User: The target is a PH domain-containing protein from the Bacteroidota/Chlorobiota group.

Target sequence: MADESEQEYQAWQEDIQYLVDVLKESFESTDASYYQDDLNNILYVELEGLDDYSDEEITEIAKPILEELDLDFEDIFLLPKNV

Starting antibody Fv, numbered sequentially along each chain (H: for heavy, L: for light, no prefix for target residues): VH: EVQLVESGGGLVQPGGSLRLSCAASGFPLSLVHMNWVRQAPGKGLEWVGEIRNSIRSTTTHYAESVKGRFTISRDDSKNSLYLQMNSLKTEDTAVYYCARLRGPTPYGQWGKRGKDPWGQGTTVTVSS VL: DIVMTQTPLSLSVTPGQPASISCKSSQSLVDSLGDTLLNWVLQKPGQSPQRLIYELSKRLSGVPDRFSGSGSGTDFTLKISRVEAEDVGVYYCMQDLGLITFGQGTKLEIK

The predicted pose of the binder on its target:
Amino acid sequence: MADESEQEYQAWQEDIQYLVDVLKESFESTDASYYQDDLNNILYVELEGLDDYSDEEITEIAKPILEELDLDFEDIFLLPKNV
Amino acid sequence: EVQLVESGGGLVQPGGSLRLSCAASGFPLSLVHMNWVRQAPGKGLEWVGEIRNSIRSTTTHYAESVKGRFTISRDDSKNSLYLQMNSLKTEDTAVYYCARLRGPTPYGQWGKRGKDPWGQGTTVTVSS
Amino acid sequence: DIVMTQTPLSLSVTPGQPASISCKSSQSLVDSLGDTLLNWVLQKPGQSPQRLIYELSKRLSGVPDRFSGSGSGTDFTLKISRVEAEDVGVYYCMQDLGLITFGQGTKLEIK
Repeated sequence: MADESEQEYQAWQEDIQYLVDVLKESFESTDASYYQDDLNNILYVELEGLDDYSDEEITEIAKPILEELDLDFEDIFLLPKNV
Repeated sequence: EVQLVESGGGLVQPGGSLRLSCAASGFPLSLVHMNWVRQAPGKGLEWVGEIRNSIRSTTTHYAESVKGRFTISRDDSKNSLYLQMNSLKTEDTAVYYCARLRGPTPYGQWGKRGKDPWGQGTTVTVSS
Repeated sequence: DIVMTQTPLSLSVTPGQPASISCKSSQSLVDSLGDTLLNWVLQKPGQSPQRLIYELSKRLSGVPDRFSGSGSGTDFTLKISRVEAEDVGVYYCMQDLGLITFGQGTKLEIK
């Protein structure tokens, strides 16, 4: 029971990391990270250089990726990452 | 839990002013587009205005019927949205709702959202 | 502003029978990505509105699959395959391509 929960958690984390990696590549970002609000089921993805894109460019790049991967979060937010 | 709660409604005379509040919990207002919608007694839904929130900028838009009289603002420290209503007319009498109506912003709302939040509404009555 | 016109404005349906509501927009609701920004909102008696359908045909989580949205460009339809008592209320089409506008609403009643 605990081992099954840990395996499911690990698979879930790998799915999130895959999404973050795809977004990082697609935005040509040099640094990406994420964090979760587990209480509200929210994912925050931080991407270096996101604020170099227009609103339309962000939507055009992100929408197909997020729709294809279809992770089970109530909300996902993309944030610029500042050093 | 994701929740929106409106307050500040009441009875006011024509020409008066009133400020409505919408307290949000479970998500940051600064990263989403928010809207005010009203419903006059026995009538349909009417969009009042919006605040388009992004990390780089914030813009507001209004229905022609309220432009110049109503102002939408937010206070990020309270995670709250406001509707300042001036020069009120009897035709402004309605239940006022705050809601997330638009799809994903460039920065957010890319999730599955099990419930698209609307508040319970707050009643504004403008009469002599 | 984009004008949304609903028909009928009132509909009485026997339980278990289908229902169909039409909505027309004054201009195309297709955005630059090819998505159609047409929504259906239900307001049940005494309740706040709730969205059922977004982007033409996508159901929000928890919305029964007896609700389906379809259409093209400027002509849209909400169908309920088998009406249940809990479906009573007022249905609004809503566009979010431009400044948001609603149709007049269609009141669904059980006869």

Advisor: Every structure and binding outcome discussed here is computed rather than measured.

User: Does the H:Ile55Leu/H:Arg100Leu design lose predicted affinity for the target?

Advisor: No, predicted affinity is preserved. In CDR-H2, H:Ile55 rests against Pro80, and leucine also reaches Leu50 and Ile58. In CDR-H3, H:Leu100 gives up the arginine's salt bridge to Asp75, but H:Arg102 now pairs with Glu74 and Asp75, which may compensate. The starting design remains the current lead.

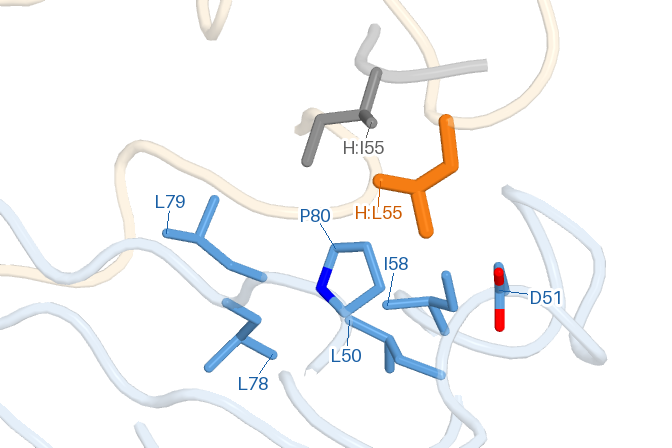
H:Ile55Leu near Leu50, Ile58 and Pro80, with the old side chain gray, the new one orange and target residues blue. Only one of the repeated predictions is pictured each time, with dashes for its possible hydrogen bonds; the text follows the consensus of the predictions, so the two can differ.

User: Should H:Arg100Lys/L:Leu33Asn be considered a downgrade from the current lead?

Advisor: Yes, a predicted downgrade. H:Lys100 keeps the positive charge but only grazes Asp75. In CDR-L1, L:Leu33 lies against Glu60, whereas the polar asparagine finds no stable partner. H:Arg113 also loses its backbone hydrogen bond to Glu74. Either substitution could be responsible, and neither is kept.

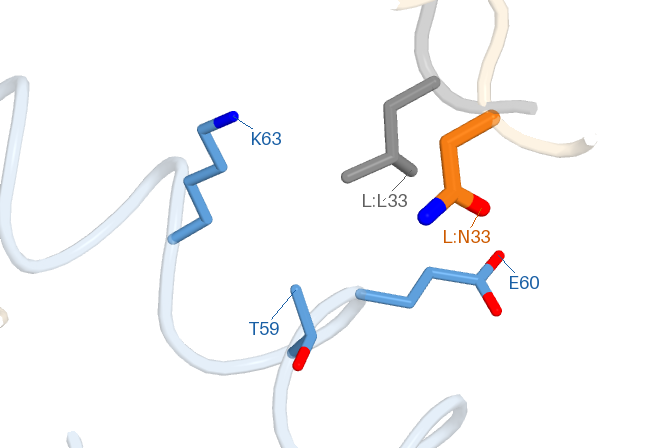
L:Leu33Asn beside target Thr59, Glu60 and Lys63.

User: Would you expect H:Arg100Asp/H:Tyr107Phe to loosen the binder's hold?

Advisor: No, the modelled hold is about the same, so the lead stays. H:Asp100 loses the Asp75 salt bridge, suggesting that this pairing is dispensable. In CDR-H3, H:Phe107 keeps the backbone hydrogen bond to Leu78 but lacks the tyrosine's packing against Leu50 and Ile58. Elsewhere, H:Pro28 leaves Phe77 and the H:Gly26 backbone bonds to Asn40.

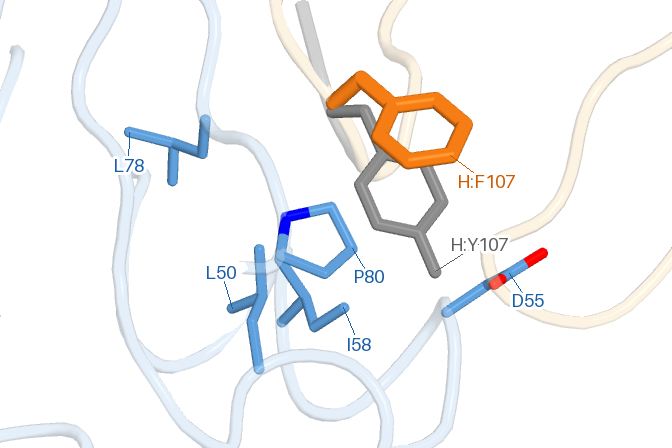
H:Tyr107Phe among target Leu50, Ile58 and Leu78.

User: Where does H:Lys112Arg/H:Gly114Ser stand relative to the current lead?

Advisor: Level with it in the predictions, so it is not adopted. At H:112 in CDR-H3, the salt bridge moves from Asp70 to Asp72, and the backbone bond to Glu74 goes. H:Ser114 keeps the glycine's backbone bond to Glu74 and adds its hydroxyl. This looks like an even trade along an acidic loop.

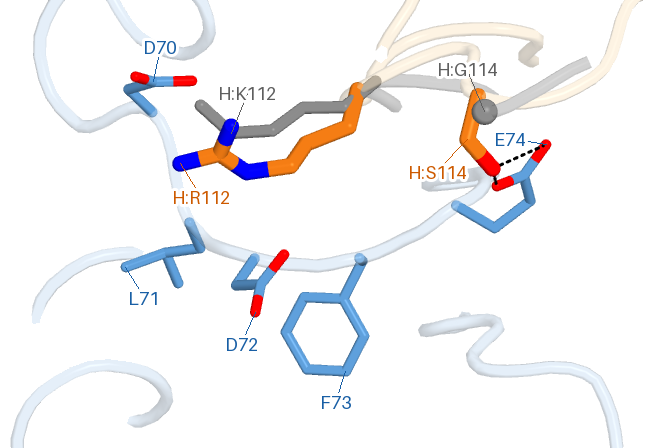
H:Lys112Arg/H:Gly114Ser along target Asp70, Asp72 and Glu74.

User: I'm deciding whether to order H:Gly108Tyr. Is it predicted to bind better or worse than the current lead?

Advisor: Better; predicted binding improves, and this becomes the current lead. Glycine and tyrosine alike only brush Ile76 and Phe77. H:Ser54 gains a hydrogen bond to Asp55, while H:Trp110 loses packing against Thr59 and Ile76. These contacts do not readily explain the gain, though replacing a flexible glycine may restrict the shape of CDR-H3.

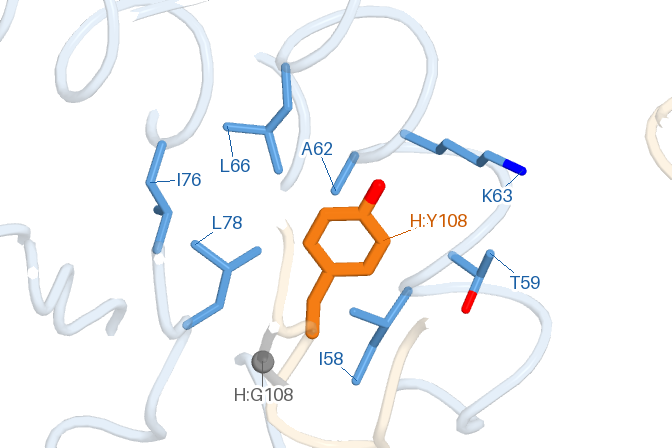
H:Gly108Tyr with target Thr59, Leu66, Ile76 and Leu78.

User: Does H:Pro106Thr cost any predicted affinity?

Advisor: No, computed affinity holds about steady, and the proline stays. This CDR-H3 position swaps contact with Asp55 for Ile58, a plausible partner for threonine's methyl group. H:Tyr107 loses its backbone bond to Leu78, while L:Ser32 gains a hydrogen bond to Glu60.

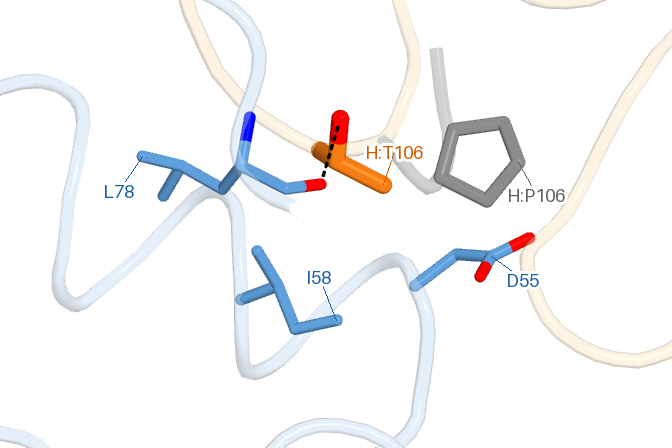
H:Pro106Thr near target Asp55, Ile58 and Leu78.

User: Does H:Trp110Ile/H:Lys112Val count as a downgrade?

Advisor: No, it is predicted to be a lateral move and is not kept. H:Trp110 has no lasting target contact in the current lead, and isoleucine only skims Glu74. H:Val112 loses the lysine's packing against Asp72 and its backbone bond to Phe73. Neither large side chain appears essential in this lead.

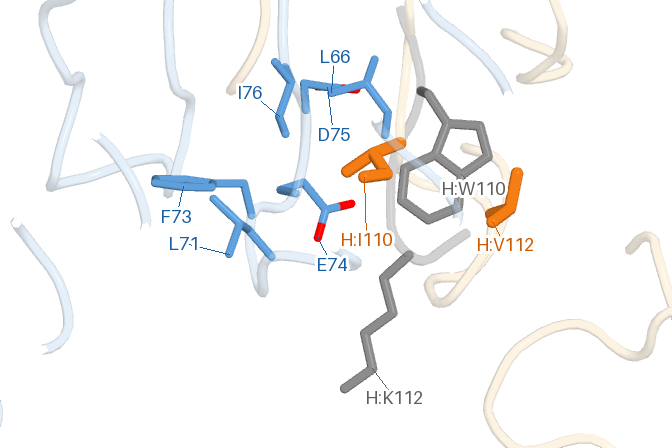
H:Trp110Ile/H:Lys112Val near target Phe73 and Glu74, with the old binder overlaid on the new pose.

User: Would you expect H:Trp110Tyr to loosen the hold?

Advisor: No, the expected hold is unchanged, as is the lead. Neither aromatic ring settles against the target, which probably explains the tolerance. Nearby, H:Tyr107 picks up contact with Phe77.

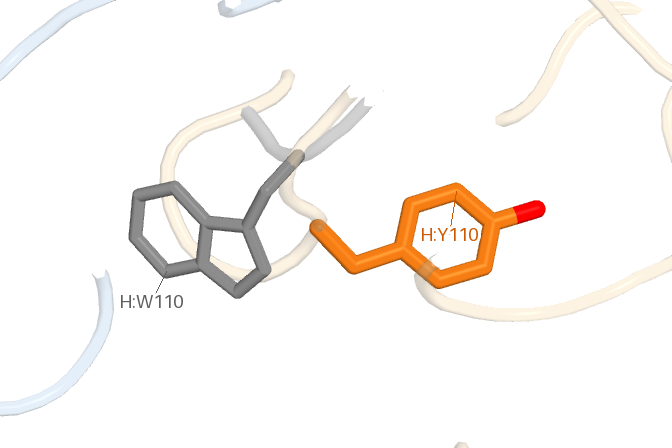
H:Trp110Tyr with the old binder overlaid on the new pose and no target residue close enough to draw.

User: Where does H:Leu31Val stand against the current lead?

Advisor: Far behind in predicted binding, so leucine stays. Both side chains lie against Phe77 and Leu79 from CDR-H1. With valine, however, H:Pro28 loses Phe77, H:Ser54 loses Asp55 and H:Ile55 loses Leu50, although H:Arg56 gains a salt bridge to Asp55. The shorter, beta-branched side chain may seat the neighboring loops differently on this hydrophobic surface.

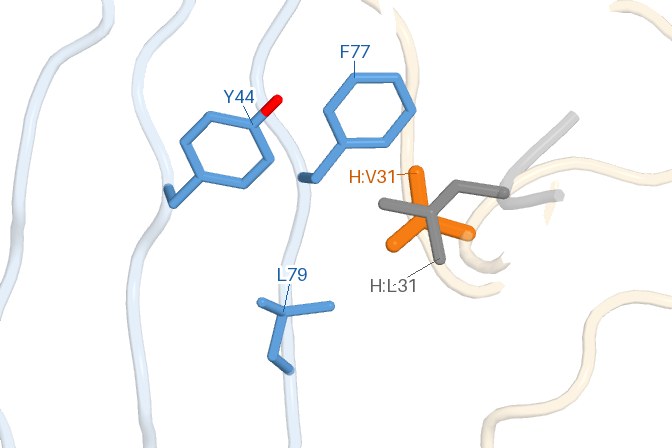
H:Leu31Val facing target Tyr44, Phe77 and Leu79.

User: I'm considering ordering H:Ser54Met/H:Ile55Pro. Should it bind better or worse?

Advisor: Worse; predicted binding drops, and the lead stands. H:Met54 touches Asp55 but cannot replace the serine's hydrogen bond to it. H:Pro55 contacts Pro80, whereas isoleucine meets Leu50 and Asp51 in the current lead. The missing hydroxyl or proline's constraint on CDR-H2 could be the cause, but the pair cannot be separated.

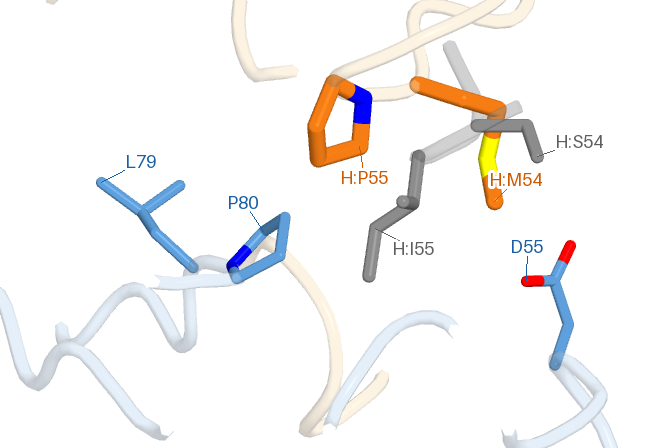
H:Ser54Met/H:Ile55Pro near target Asp55, Leu79 and Pro80, with the old binder overlaid on the new pose.

User: Does H:Tyr108Gly/H:Gln109Met lose predicted affinity?

Advisor: Yes, modelled affinity is lost, so H:Tyr108 and H:Gln109 stay. Both positions make only glancing contact around Ile76, before and after. H:Trp110 regains Thr59 and Ile76, and H:Lys112 regains its backbone bond to Glu74, without rescuing the design. This fits a preference for tyrosine over glycine at H:108, although the methionine may contribute.

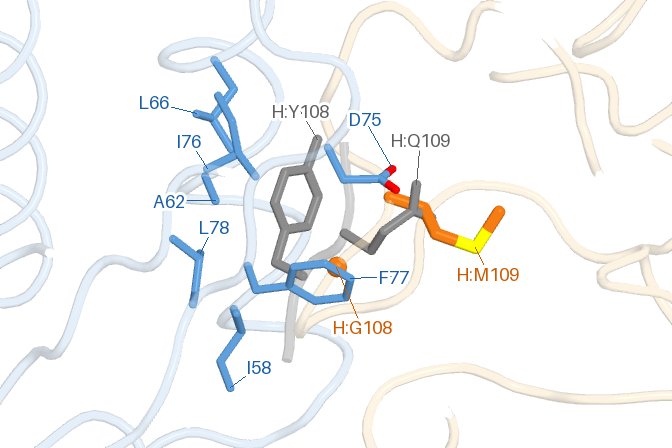
H:Tyr108Gly/H:Gln109Met beside target Asp75, Ile76 and Phe77.

User: Should H:Pro28Ser be regarded as a downgrade?

Advisor: Yes, a large predicted downgrade, and it is dropped. H:Pro28 in CDR-H1 nestles against Tyr44 and Phe77, whereas serine makes no persistent contact. H:Ser54 and H:Ile55 also let go of Asp55 and Leu50, respectively. Proline's rigid, nonpolar ring probably suits these aromatic faces better than a small polar side chain does.

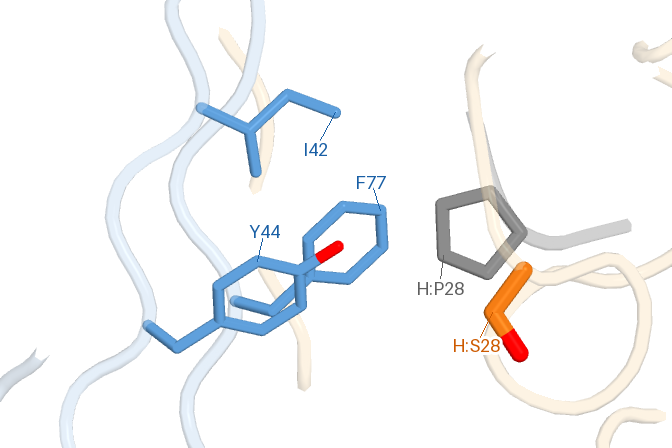
H:Pro28Ser beside target Ile42, Tyr44 and Phe77.

User: Would you expect H:Pro104Tyr/H:Tyr107Phe to loosen the hold on the target?

Advisor: No, it tightens the predicted hold and becomes the current lead. In CDR-H3, H:Pro104 hardly reaches Thr59, while tyrosine lies against Lys63. H:Phe107 keeps Pro80 and the Leu78 backbone bond, exchanging Leu79 for Leu50 and Ile58. H:Arg56 gains a salt bridge to Asp55 as H:Ser54 and H:Ile55 lose contacts. A ring along lysine's aliphatic stem and phenylalanine in a nonpolar patch are both plausible gains, but neither is isolated here.

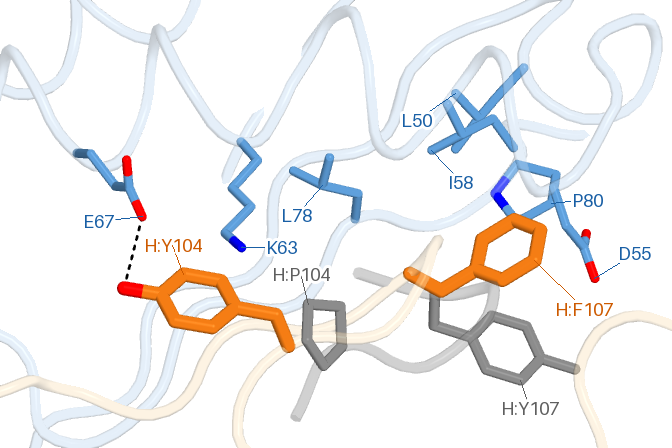
H:Pro104Tyr/H:Tyr107Phe with target Leu50, Ile58, Lys63 and Pro80.

User: Where does H:Gln109Phe/H:Arg113Asn fall relative to the current lead?

Advisor: Level in predicted binding, so the lead stays. H:Phe109 keeps the glutamine's Leu66 contact and Ile76 backbone bond, and adds Thr59, Ala62, Lys63 and Leu78. H:Asn113 replaces the Asp72 salt bridge with a hydrogen bond and pairs with the Phe73 backbone. The broader packing brings no evident net benefit.

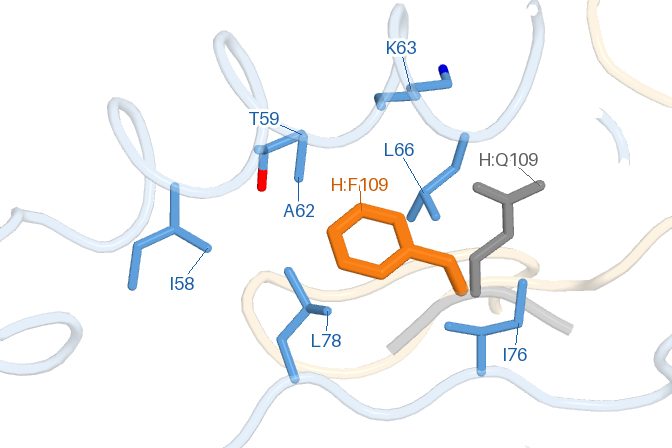
H:Gln109Phe among target Thr59, Ala62, Lys63, Leu66 and Leu78.

User: If I order H:Arg113Asn alone, should I expect better or worse binding?

Advisor: Neither; predicted binding is about the same, and arginine stays. Asparagine again trades the salt bridge for hydrogen bonds to Asp72 and the Phe73 backbone, while H:Lys112 gains backbone bonds to Leu71 and Phe73. These may offset the lost charge. By comparison, H:Gln109Phe also appears roughly neutral in the previous design.

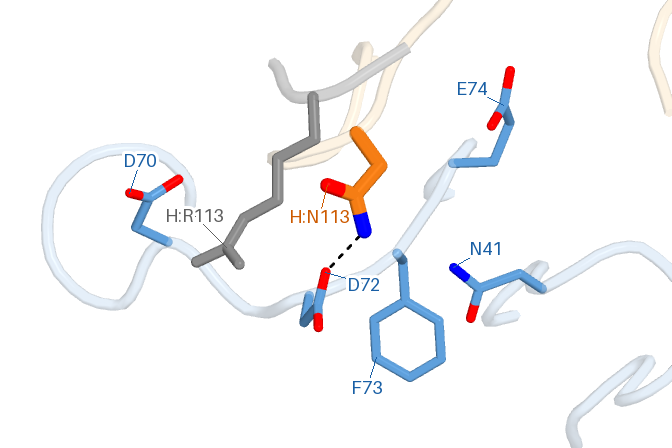
H:Arg113Asn near target Asp72, Phe73 and Glu74.

User: Does H:Tyr108Phe/L:Leu33Trp lose affinity in the predictions?

Advisor: Yes, predicted affinity falls, and neither is kept. In the current lead, H:Tyr108 hydrogen-bonds to Asp75 and lies against it and Phe77. Phenylalanine keeps Phe77 and gains a backbone bond to Ile76, but loses Asp75. L:Trp33 meets Thr59, Glu60 and Lys63 just as leucine does, while H:Phe107 loses Leu50, Ile58 and Pro80. The missing hydroxyl, the bulkier tryptophan or both may disturb the fit.

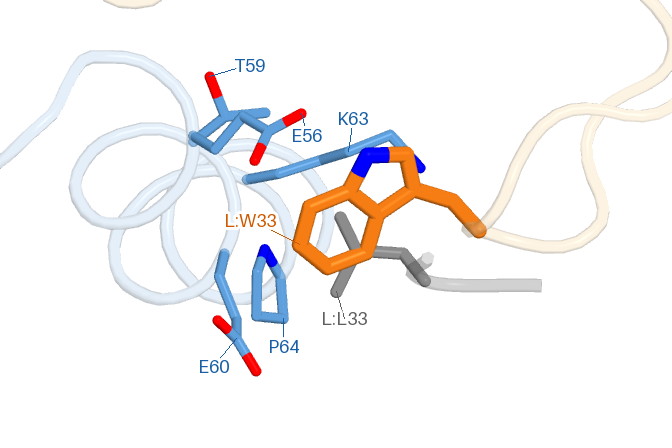
L:Leu33Trp against target Thr59, Glu60 and Lys63.

User: Is H:Pro28Ile a downgrade from the current lead?

Advisor: Yes, a large one by prediction, so proline stays. Isoleucine retains Tyr44 but loses Phe77. Since serine also fares much worse, hydrophobicity alone seems insufficient, and proline's ring shape or backbone constraint probably matters.

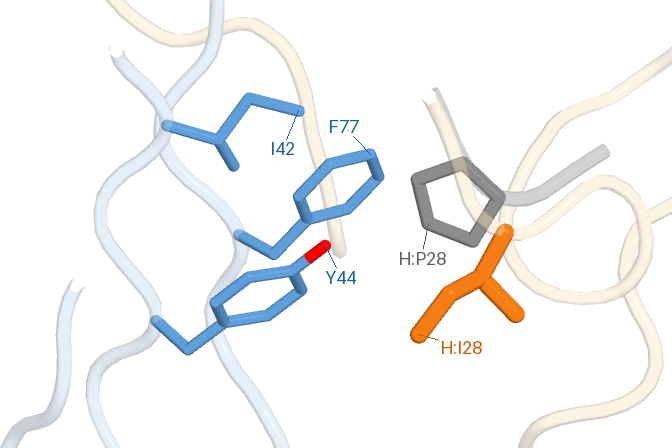
H:Pro28Ile beside target Ile42, Tyr44 and Phe77.

User: Would you expect H:Tyr104Phe to loosen the hold?

Advisor: No, the computed hold is essentially unchanged, and tyrosine stays. Either ring rests against Lys63, suggesting that the hydroxyl contributes little. H:Ile55 also gains contact with Leu79.

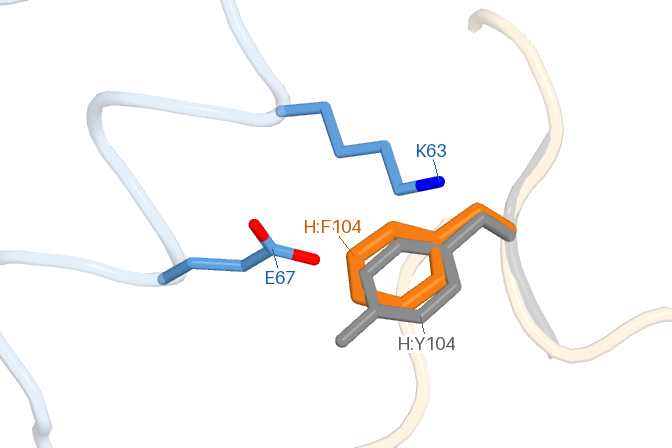
H:Tyr104Phe near target Lys63 and Glu67.

User: Which design is best overall?

Advisor: The one carrying H:Pro104Tyr/H:Tyr107Phe/H:Gly108Tyr. It is predicted to bind far better than the start, with moderate confidence in the modelled interface.

Final sequence: VH: EVQLVESGGGLVQPGGSLRLSCAASGFPLSLVHMNWVRQAPGKGLEWVGEIRNSIRSTTTHYAESVKGRFTISRDDSKNSLYLQMNSLKTEDTAVYYCARLRGYTPFYQWGKRGKDPWGQGTTVTVSS VL: DIVMTQTPLSLSVTPGQPASISCKSSQSLVDSLGDTLLNWVLQKPGQSPQRLIYELSKRLSGVPDRFSGSGSGTDFTLKISRVEAEDVGVYYCMQDLGLITFGQGTKLEIK

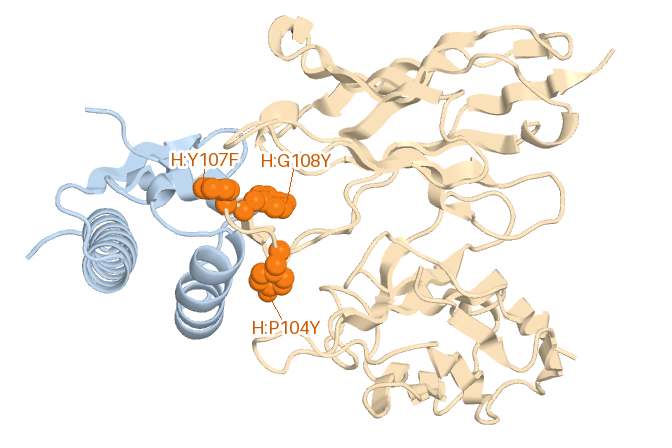
The whole final complex, with the target pale blue, the binder pale orange and side chains that differ from the start as orange spheres.

User: What does this target want from a binder?

Advisor: The predictions most clearly favor a close nonpolar fit over Tyr44, Phe77 and Leu79, with proline at H:28 and leucine at H:31. In CDR-H3, they favor tyrosine at H:108, which ends up against Asp75 and Phe77. They also favor the combination of an aromatic ring at H:104 against Lys63 and phenylalanine at H:107 against Leu50, Ile58 and Pro80.

Around this core, the CDR-H3 backbone pairs with Glu74, Ile76 and Leu78. Salt bridges join H:Arg56 to Asp55, L:Asp35 and L:Glu55 to Lys63, and L:Lys58 to Glu67, though no substitution tests them directly. H:100, H:106, H:110 and H:112 to H:114 each accept some change without predicted gain.

The predictions argue most strongly against serine or isoleucine at H:28 and valine at H:31, and they disfavor glycine at H:108. On the less certain evidence of paired substitutions, they also discourage replacing L:Leu33 with asparagine or tryptophan, removing the H:Tyr108 hydroxyl, or combining H:Met54 with H:Pro55.